Binder Design Against Ester Cyclase from Archangium

Target, ester cyclase from Archangium (possibly one domain of it): MDATTARQFYQDYVDTIYHERKVEELGRFFAESLVPHPALPAGLEPGLKGMKVVAASWMQAFTSMRFTVDSFVFQNDIIAPRLTISAVHSGDFMGLRASGQRVNFIAHPHYRLEHHKIAEFWDLPDVMTLLQQIGVMPAPSQSPNNRLETVADRCEPSLRAA
Starting binder, a minibinder: SSDSYKKSYKKLKKLFKDKDFRNAFLQSLKDLGFRSDAVAAIDKNLIAFANSDDDDDDKYEKYLVFLYGLWPFLSSFLKSQGISLN

Predicted structure:
């Protein structure tokens, strides 16, 4: 598969599965014996069948998904995009009810092609940003100038001259 | 439908029935910076998962969604404890 064909294959995958939410079509893009990284969660069948459950679970938790391919590398049958992913947290995720928050985060997945399908997949989303946006983890610290109380709350003996 | 991955799911339920195991996992989330209210919600769902009926297909999918969200942290924690589900 050449780079132009690989780019079209990847766009078709993203459009069909995530934008059009046609999870049942996953077998057009992934091999039956797909090897995902990280390994699928406990309780899922291996390969394509388990991956369909993962994809469906993601889509149940997040709606209005948009994958933007910001850059695309193809070499030695490896697809390596840089993605910006936008979605709405509309369903249960990590045992938390939907926040209704719009999320926006990057991802750097890798896909190994074999026989014109994805045979091996390495997922790498910016999980920390996602968790911060849905309220699981605190947002990054504010600068001191945004909160004068932060300066006033410091009780350093060597600074008592203030 | 393979029996081996359903056995892995049941093994995970047994692990979370152990309060010490469950608390150690929750502490690992706190150490990563999870908010206290998020950890409390996860704990409630872990207890519900651990006590769930194995035969309830509707709840099986619900708990898979729950585990999916936790899996990066849970799989890393199991590895750190030398626990294999296979």
């Amino acid at each position: 598969m050449d780079a132009t064909t690989a780019r079209q294959f990847y766009q078709d995958y993203v459009d069909t599965i995530y934008h059009e939410r046609k999870v049942e079509e996953l077998g057009r893009f992934f091999a039956e014996s797909l090897v995902p990284h990280p390994a699928l969660p406990a309780g899922l069948e291996p390969g394509l069948k388990g991956m369909k459950v993962v994809a469906a679970s993601w889509m149940q938790a997040f709606t209005s998904m948009r994958f933007t391919v910001d850059s695309f590398v193809f070499q030695n049958d490896i697809i390596a995009p840089r993605l910006t992913i936008s979605a709405v947290h509309s369903g249960d995720f990590m045992g938390l009810r939907a926040s209704g928050q719009r999320v926006n985060f990057i991802a750097h997945p890798h896909y190994r092609l074999e026989h014109h399908k994805i045979a091996e997949f390495w997922d790498l989303p910016d999980v920390m940003t996602l968790l911060q946006q849905i309220g699981v983890m605190p947002a990054p610290s504010q600068s001191p100038n945004n909160r004068l109380e932060t300066v006033a709350d410091r009780c350093e003996p060597s600074l008592r001259a203030a | 439908s393979s029996d081996s991955y359903k056995k892995s799911y049941k093994k995970l339920k047994k692990l979370f029935k152990d309060k010490d195991f469950r608390n150690a996992f929750l502490q690992s989330l706190k150490d990563l910076g999870f908010r206290s209210d998020a950890v409390a919600a996860i704990d409630k769902n872990l207890i519900a998962f651990a006590n769930s009926d194995d035969d309830d297909d509707d709840k099986y999918e619900k708990y898979l969604v729950f585990l999916y969200g936790l899996w990066p942290f849970l799989s890393s924690f199991l590895k750190s404890q030398g626990i294999s589900l296979n």

Whether a variant counts as binding better or worse is judged here from interfaces in predicted structures, so structures and outcomes alike are computed, not measured.

1. What happens if the starting design takes S1D+S8H+Y9R+F73I, three changes near the start of the binder and one in its helix 4?
Prediction: the effect is negative, and the starting design stays the running best. Binder F73 lies against target M94, V127 and L131; I73 keeps no steady contact there. R9 only grazes G43, where Y9 rested, while H8 gains contact with A42. Binder Y60 also loses its hydrogen bond to the G43 backbone. A plausible inference is that isoleucine, smaller and without a ring, fills the M94/L131 pocket poorly, but four changes came together.

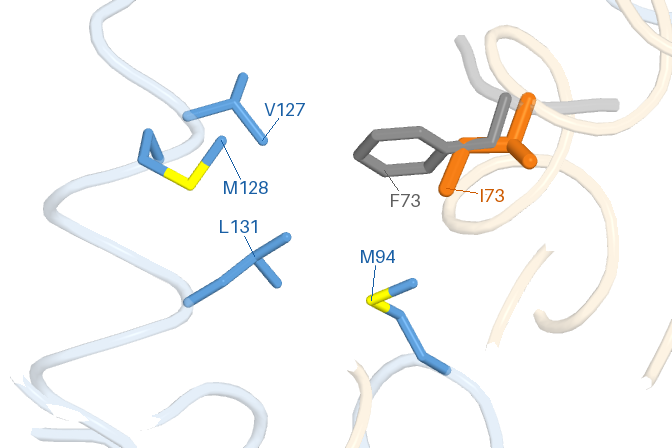
Binder change F73I beside target residues M94, V127, M128 and L131, with the old side chain gray, the new one orange and the target blue. Only one of the repeated predictions is pictured each time, with dashes for its possible hydrogen bonds; the text goes by what most predictions agree on, which may be fewer bonds.

2. Can the binder's oily side chains be exchanged for other oily ones? Try L32V+L64F+V65L+L85I.
Prediction: this variant is less likely to bind, by the model, and is not kept. In helix 4, L64 sits on target G43 and L44; F64 reaches P41, L44 and V53 instead. L65 keeps V65's contact with S57 and adds Q60. V32 and I85 touch the target as lightly as the leucines did. More contacts do not bring a better prediction here; perhaps the bulkier F64 fits less well beside G43.

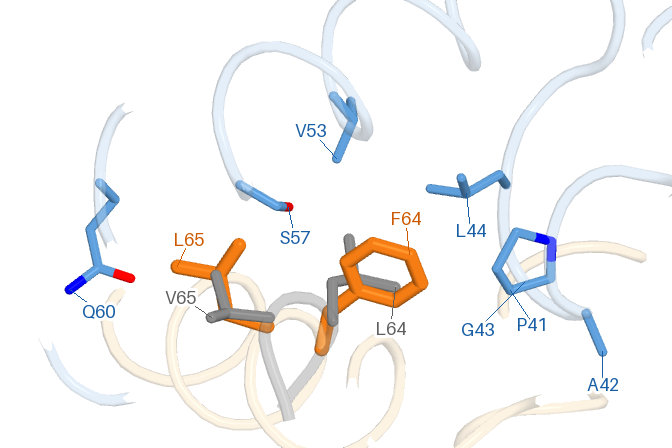
Binder changes L64F and V65L near target P41, A42, G43, L44, V53, S57 and Q60.

3. Does position 34, in a binder loop, need a ring? Test L12I+F34I.
Prediction: affinity falls, and the running best is unchanged. F34 touches target M94, L131, V136 and M137, while I34 keeps only V136 and M137. Nearby, binder R35 loses M137 and A38 loses V136, although I42 gains L96. I12 grazes A42 just as L12 did. The likely reason is that isoleucine is too small to span all four of phenylalanine's neighbors.

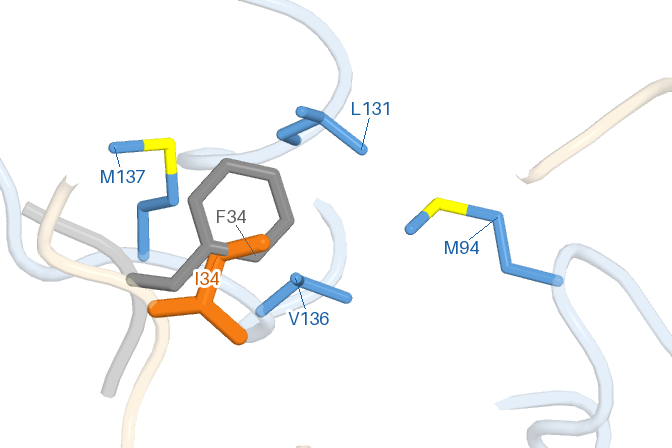
Binder change F34I among target residues M94, L131, V136 and M137.

4. What does binder Y5 contribute from helix 1? Consider Y5A+I42S.
Prediction: affinity drops sharply, and the variant is set aside. Y5 lies along target G43, L44, E45 and P46, hydrogen-bonds to E45, and shares a backbone-to-backbone hydrogen bond with G43. I42 merely grazes M94. The model places the variant without confidence, so its new contacts cannot be read. Losing the large tyrosine is the likelier cause, since I42 touches so little, but the two changes were not separated.

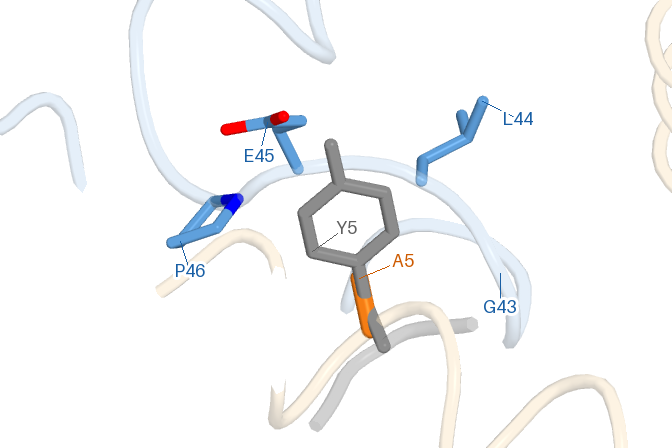
Binder change Y5A near target residues G43, L44, E45 and P46.

5. If isoleucine is one replacement for phenylalanine, what about leucine? Take L12K+F34L+L70V+F73L.
Prediction: the effect is again negative, and nothing is carried forward. L34 keeps only target M137, and L73 keeps only L131. There are gains: K12 meets A42, V70 meets M94, and binder P72 meets V127. But N45 loses its hydrogen bond to the G95 backbone, and W71 loses A42. The inference is that leucine, lacking a ring, covers less of this oily surface at both positions.

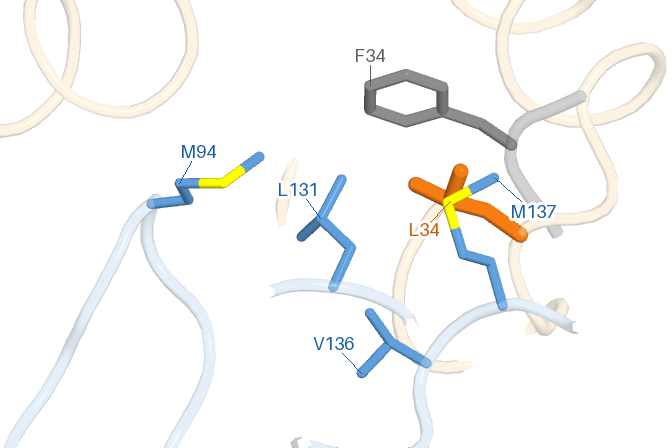
Binder change F34L beside target residues M94, L131, V136 and M137.

6. What if a charge is reversed and a tyrosine's hydrogen bond removed? The variant is R35E+Y60V.
Prediction: affinity is essentially unchanged, and the running best stays as it was. In its loop, E35 keeps the backbone-to-backbone hydrogen bond with target V136 and lies against V136, M137 and P138. In helix 4, V60 has no steady contact, so Y60's hydrogen bond to the G43 backbone is gone. The inference is that neither the positive charge at 35 nor the tyrosine at 60 is essential.

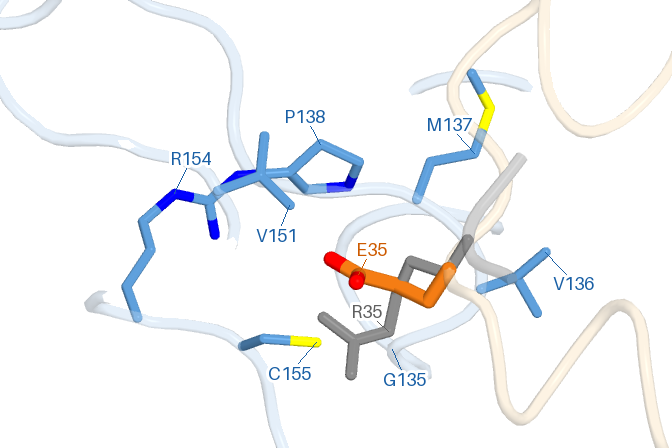
Binder change R35E near target residues G135, V136, M137, P138, V151, R154 and C155.

7. Can acidic groups work at the G95 loop and beside W58? Test N45D+V65I+L67M+Y68E.
Prediction: the variant is less likely to bind, by the model, and is not adopted. D45 only grazes target G95, losing N45's hydrogen bond to its backbone. E68 keeps V54, gains S57 and hydrogen-bonds to W58, but loses P41. I65 stays on S57 and adds a hydrogen bond from its own backbone; M67 makes only slight contact. A charged E68 probably suits the oily V54 and W58 less well than an aromatic ring.

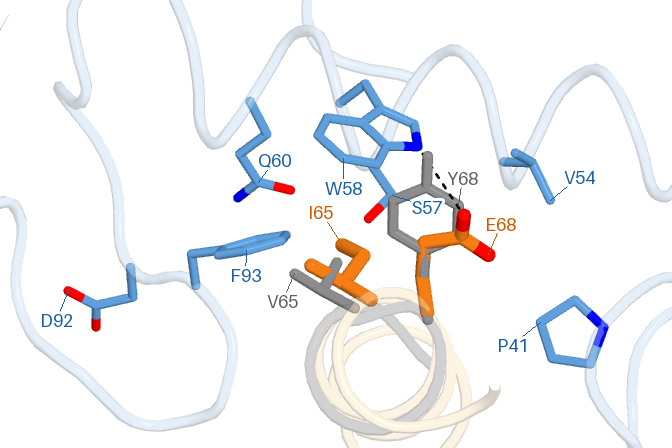
Binder changes Y68E and V65I around target P41, V54, S57, W58, Q60, D92 and F93.

8. What do a proline in helix 3 and a methionine in helix 4 do? The variant is A38P+P72M.
Prediction: the effect is positive, and both changes carry forward as the new running best. P38 keeps A38's contact with target V136 and adds L96. M72 lies against V127, where P72 had no steady contact. The added oily contacts plausibly help, though the pair does not show how much each change contributes.

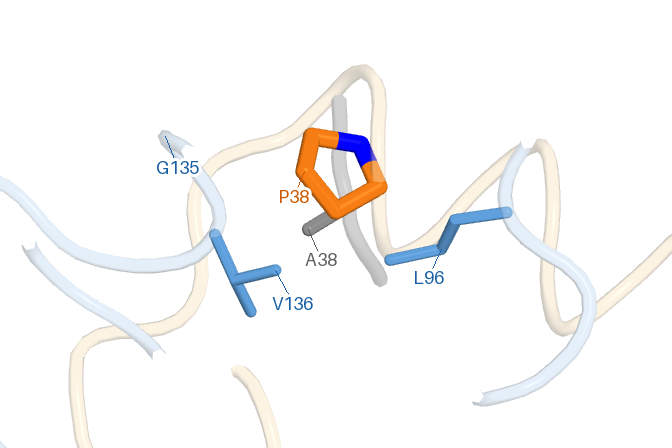
Binder change A38P beside target residues L96, G135 and V136.

9. What if the proline goes back to alanine alongside other changes? Take Y9K+P38A+N45E+I83L.
Prediction: affinity falls steeply, and P38 stays in the running best. A38 still touches target L96 and V136, so its contacts do not explain the drop. K9 loses G43, and binder L64 loses G43 too. E45 rests on G95 but no longer hydrogen-bonds to its backbone; residue 83 has no steady contact either way. The lost tyrosine ring at 9 may matter, but the changes are not separated.

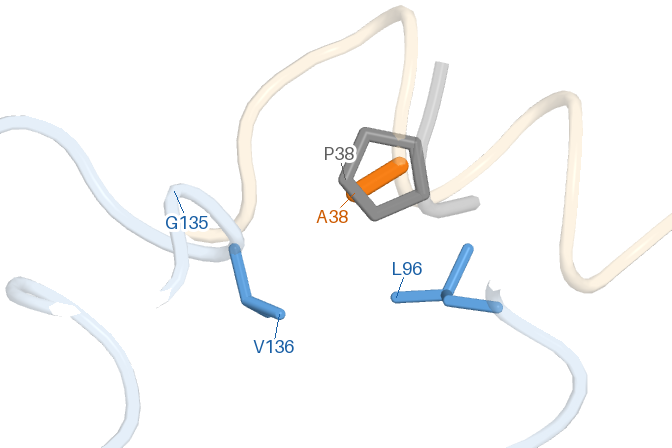
Binder change P38A near target residues L96, G135 and V136.

10. How much can be trimmed around the G95 and V136 loops? Try G33L+R35A+N45D+F66A.
Prediction: the variant is much less likely to bind, by the model, and is dropped. Before the change, R35 covers target V136, M137 and P138, N45 hydrogen-bonds to the G95 backbone, and F66 lies on M94 and G95. No confident placement follows, so no new contacts can be described. Replacing F66 with a tiny alanine is a plausible contributor, but the blame cannot be assigned.

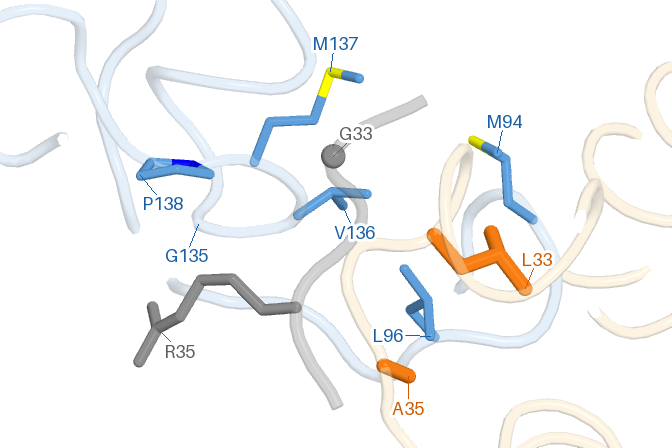
Binder changes R35A and G33L laid onto the earlier design's pose, near target M94, L96, G135, V136, M137 and P138.

11. What happens when aromatic residues are moved around? The variant is L32F+F34Y+F66L+W71P.
Prediction: a large negative effect, with the running best retained. F32 gains target M128 and M137, but Y34 loses M94 and M137, and L66 only grazes M94 and G95. P71 touches P41 and A162 instead of P41 and A42. The whole binder shifts, and helix 1 loses contacts through Y5, S8 and Y9. Exchanging broad W71 for small proline may contribute, though four changes are entangled.

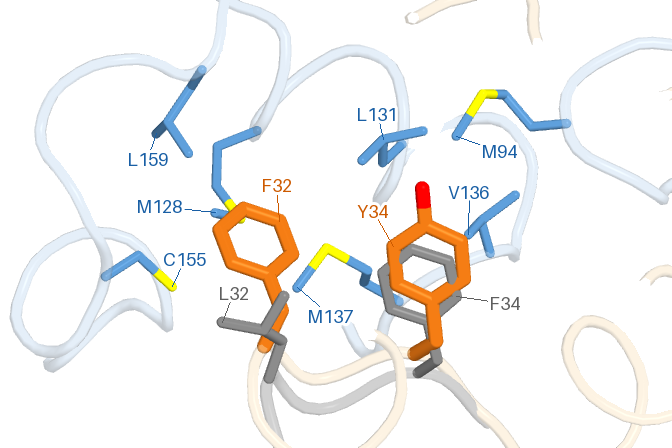
Binder changes F34Y and L32F near target M94, M128, L131, V136, M137, C155 and L159.

12. Can the binder carry more acid, and lose its methionine? Consider S8E+K59D+Y60D+M72P.
Prediction: affinity stays about level, and none of these changes is kept. E8 rests on target A42, as S8 did. D60 gives up the hydrogen bond to the G43 backbone, and P72 gives up V127. Residue 59 has no steady contact before or after. The contacts do not explain why these losses cost so little.

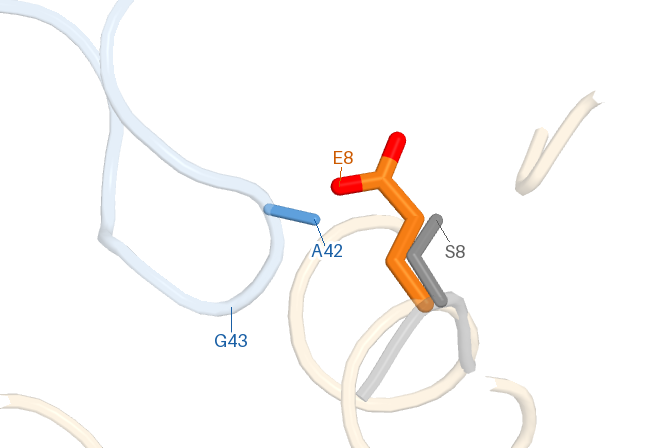
Binder change S8E near target residues A42 and G43.

13. Does a larger side chain at 35 help, with methionines elsewhere? Test Y9H+R35W+I42M+W71M.
Prediction: affinity is sharply lower, and the variant is rejected. W35 keeps every contact R35 had with target V136, M137 and P138, and M42 settles on M94 and L96. H9, however, loses G43, and M71 only grazes P41. The hydrogen bonds that Y5 and Y60 make to G43 disappear. A likely factor is that flexible methionine replaces tryptophan's broad ring poorly, but this is not isolated.

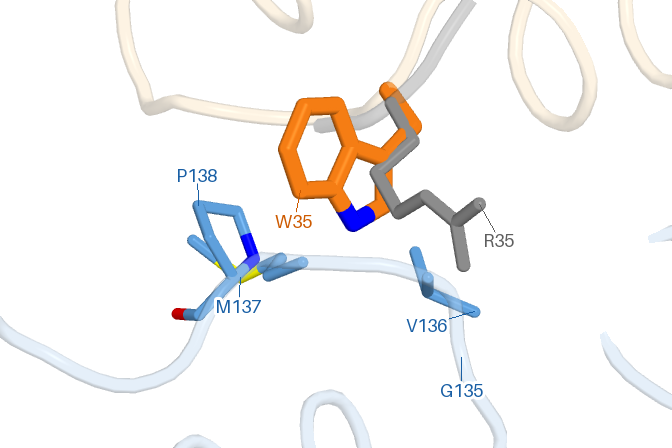
Binder change R35W beside target residues G135, V136, M137 and P138.

14. What if both changes are aromatic and land on helix 4? Take L64F+F73Y.
Prediction: the effect is negative, and the running best does not move. F64 still lies on target G43 and L44, and Y73 still lies on M94 and L131. The listed contacts are the same before and after, so they do not explain the decline.

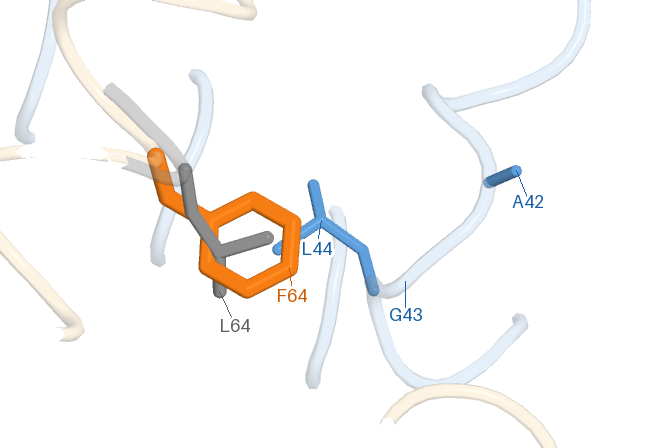
Binder change L64F near target residues A42, G43 and L44.

15. Can new polar bonds pay for lost oily surface? The variant is S8N+F34Y+L64S+Y68R.
Prediction: it is far less likely to bind, by the model, and is not carried forward. S64 gains a hydrogen bond to the target's G43 backbone, and R68 forms a salt bridge with D123. But R68 loses W58, Y34 loses M94, and R35 loses M137 and P138. N8 stays on A42. The inference is that the new polar bonds do not make up for the lost aromatic contact with W58.

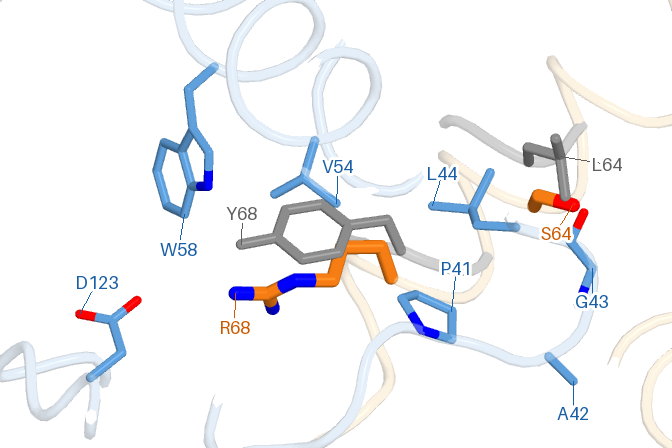
Binder changes Y68R and L64S near target P41, A42, G43, L44, V54, W58 and D123.

16. What if position 68 keeps its ring but loses its hydroxyl? Try V39I+D57E+V65R+Y68F.
Prediction: the effect is positive, and all four changes enter the running best. F68 lies on target V54, S57 and W58, giving up P41 and the hydrogen bond to W58. R65 leaves S57 for Q60. Residues 39 and 57 have no steady target contact. A plain ring plausibly suits this oily patch, but the share due to each change is unknown.

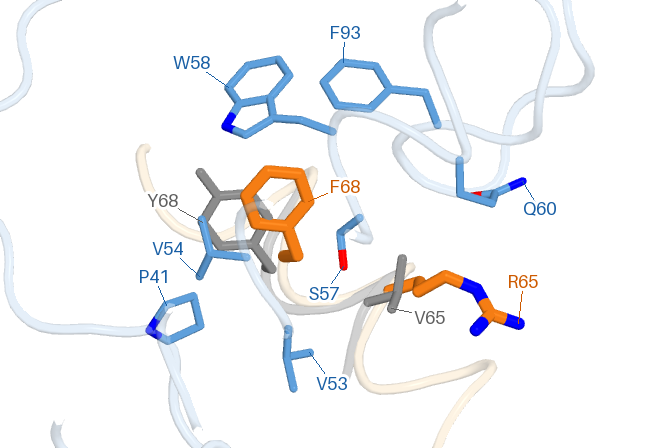
Binder changes Y68F and V65R near target P41, V53, V54, S57, W58, Q60 and F93.

The overall best is this last variant, predicted to be far better than the start. It carries A38P, V39I, D57E, V65R, Y68F and P72M.
Final binder: SSDSYKKSYKKLKKLFKDKDFRNAFLQSLKDLGFRSDPIAAIDKNLIAFANSDDDDEDKYEKYLRFLFGLWMFLSSFLKSQGISLN

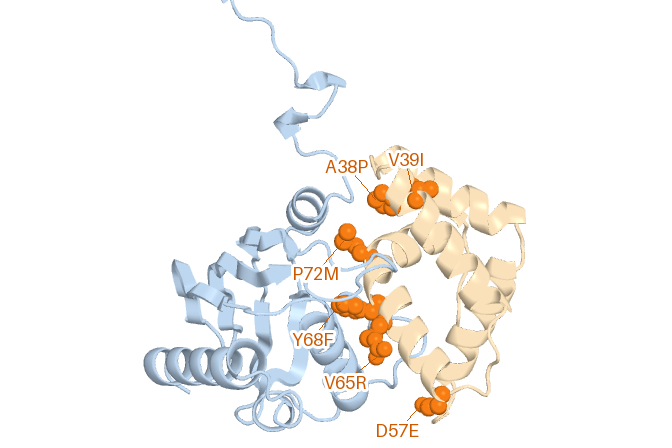
The whole final complex, with the target pale blue, the binder pale orange and the side chains that differ from the start shown as orange spheres.

So what does this target want from a binder? The predictions favor broad oily and aromatic side chains set against its loops and helices. Binder F34 and F73 meet the patch around M94, L131 and V136; every variant that replaced either one ranked lower, always alongside other changes. F66 on M94 and G95, and W71 near P41 and A42, look worth keeping on the same terms. At 68, a phenylalanine on V54 and W58 sits in the best design, while glutamate and arginine appear only in losing variants.

Around target G43 and L44, the predictions favor keeping Y5, Y9 and L64. Y60 is more forgiving: valine and aspartate there each appear in variants that rank about level. N45, with its hydrogen bond to the G95 backbone, is best left alone, since aspartate and glutamate occur only in losing combinations. Position 35 tolerates glutamate, which keeps the backbone bond to V136.

P38, R65 and M72 belong to the best design, but none was tested alone, and a variant returning 72 to proline ranked about level. Avoid shrinking the large rings, placing charge at 68, or counting a new contact as a gain when an aromatic one is lost to make it.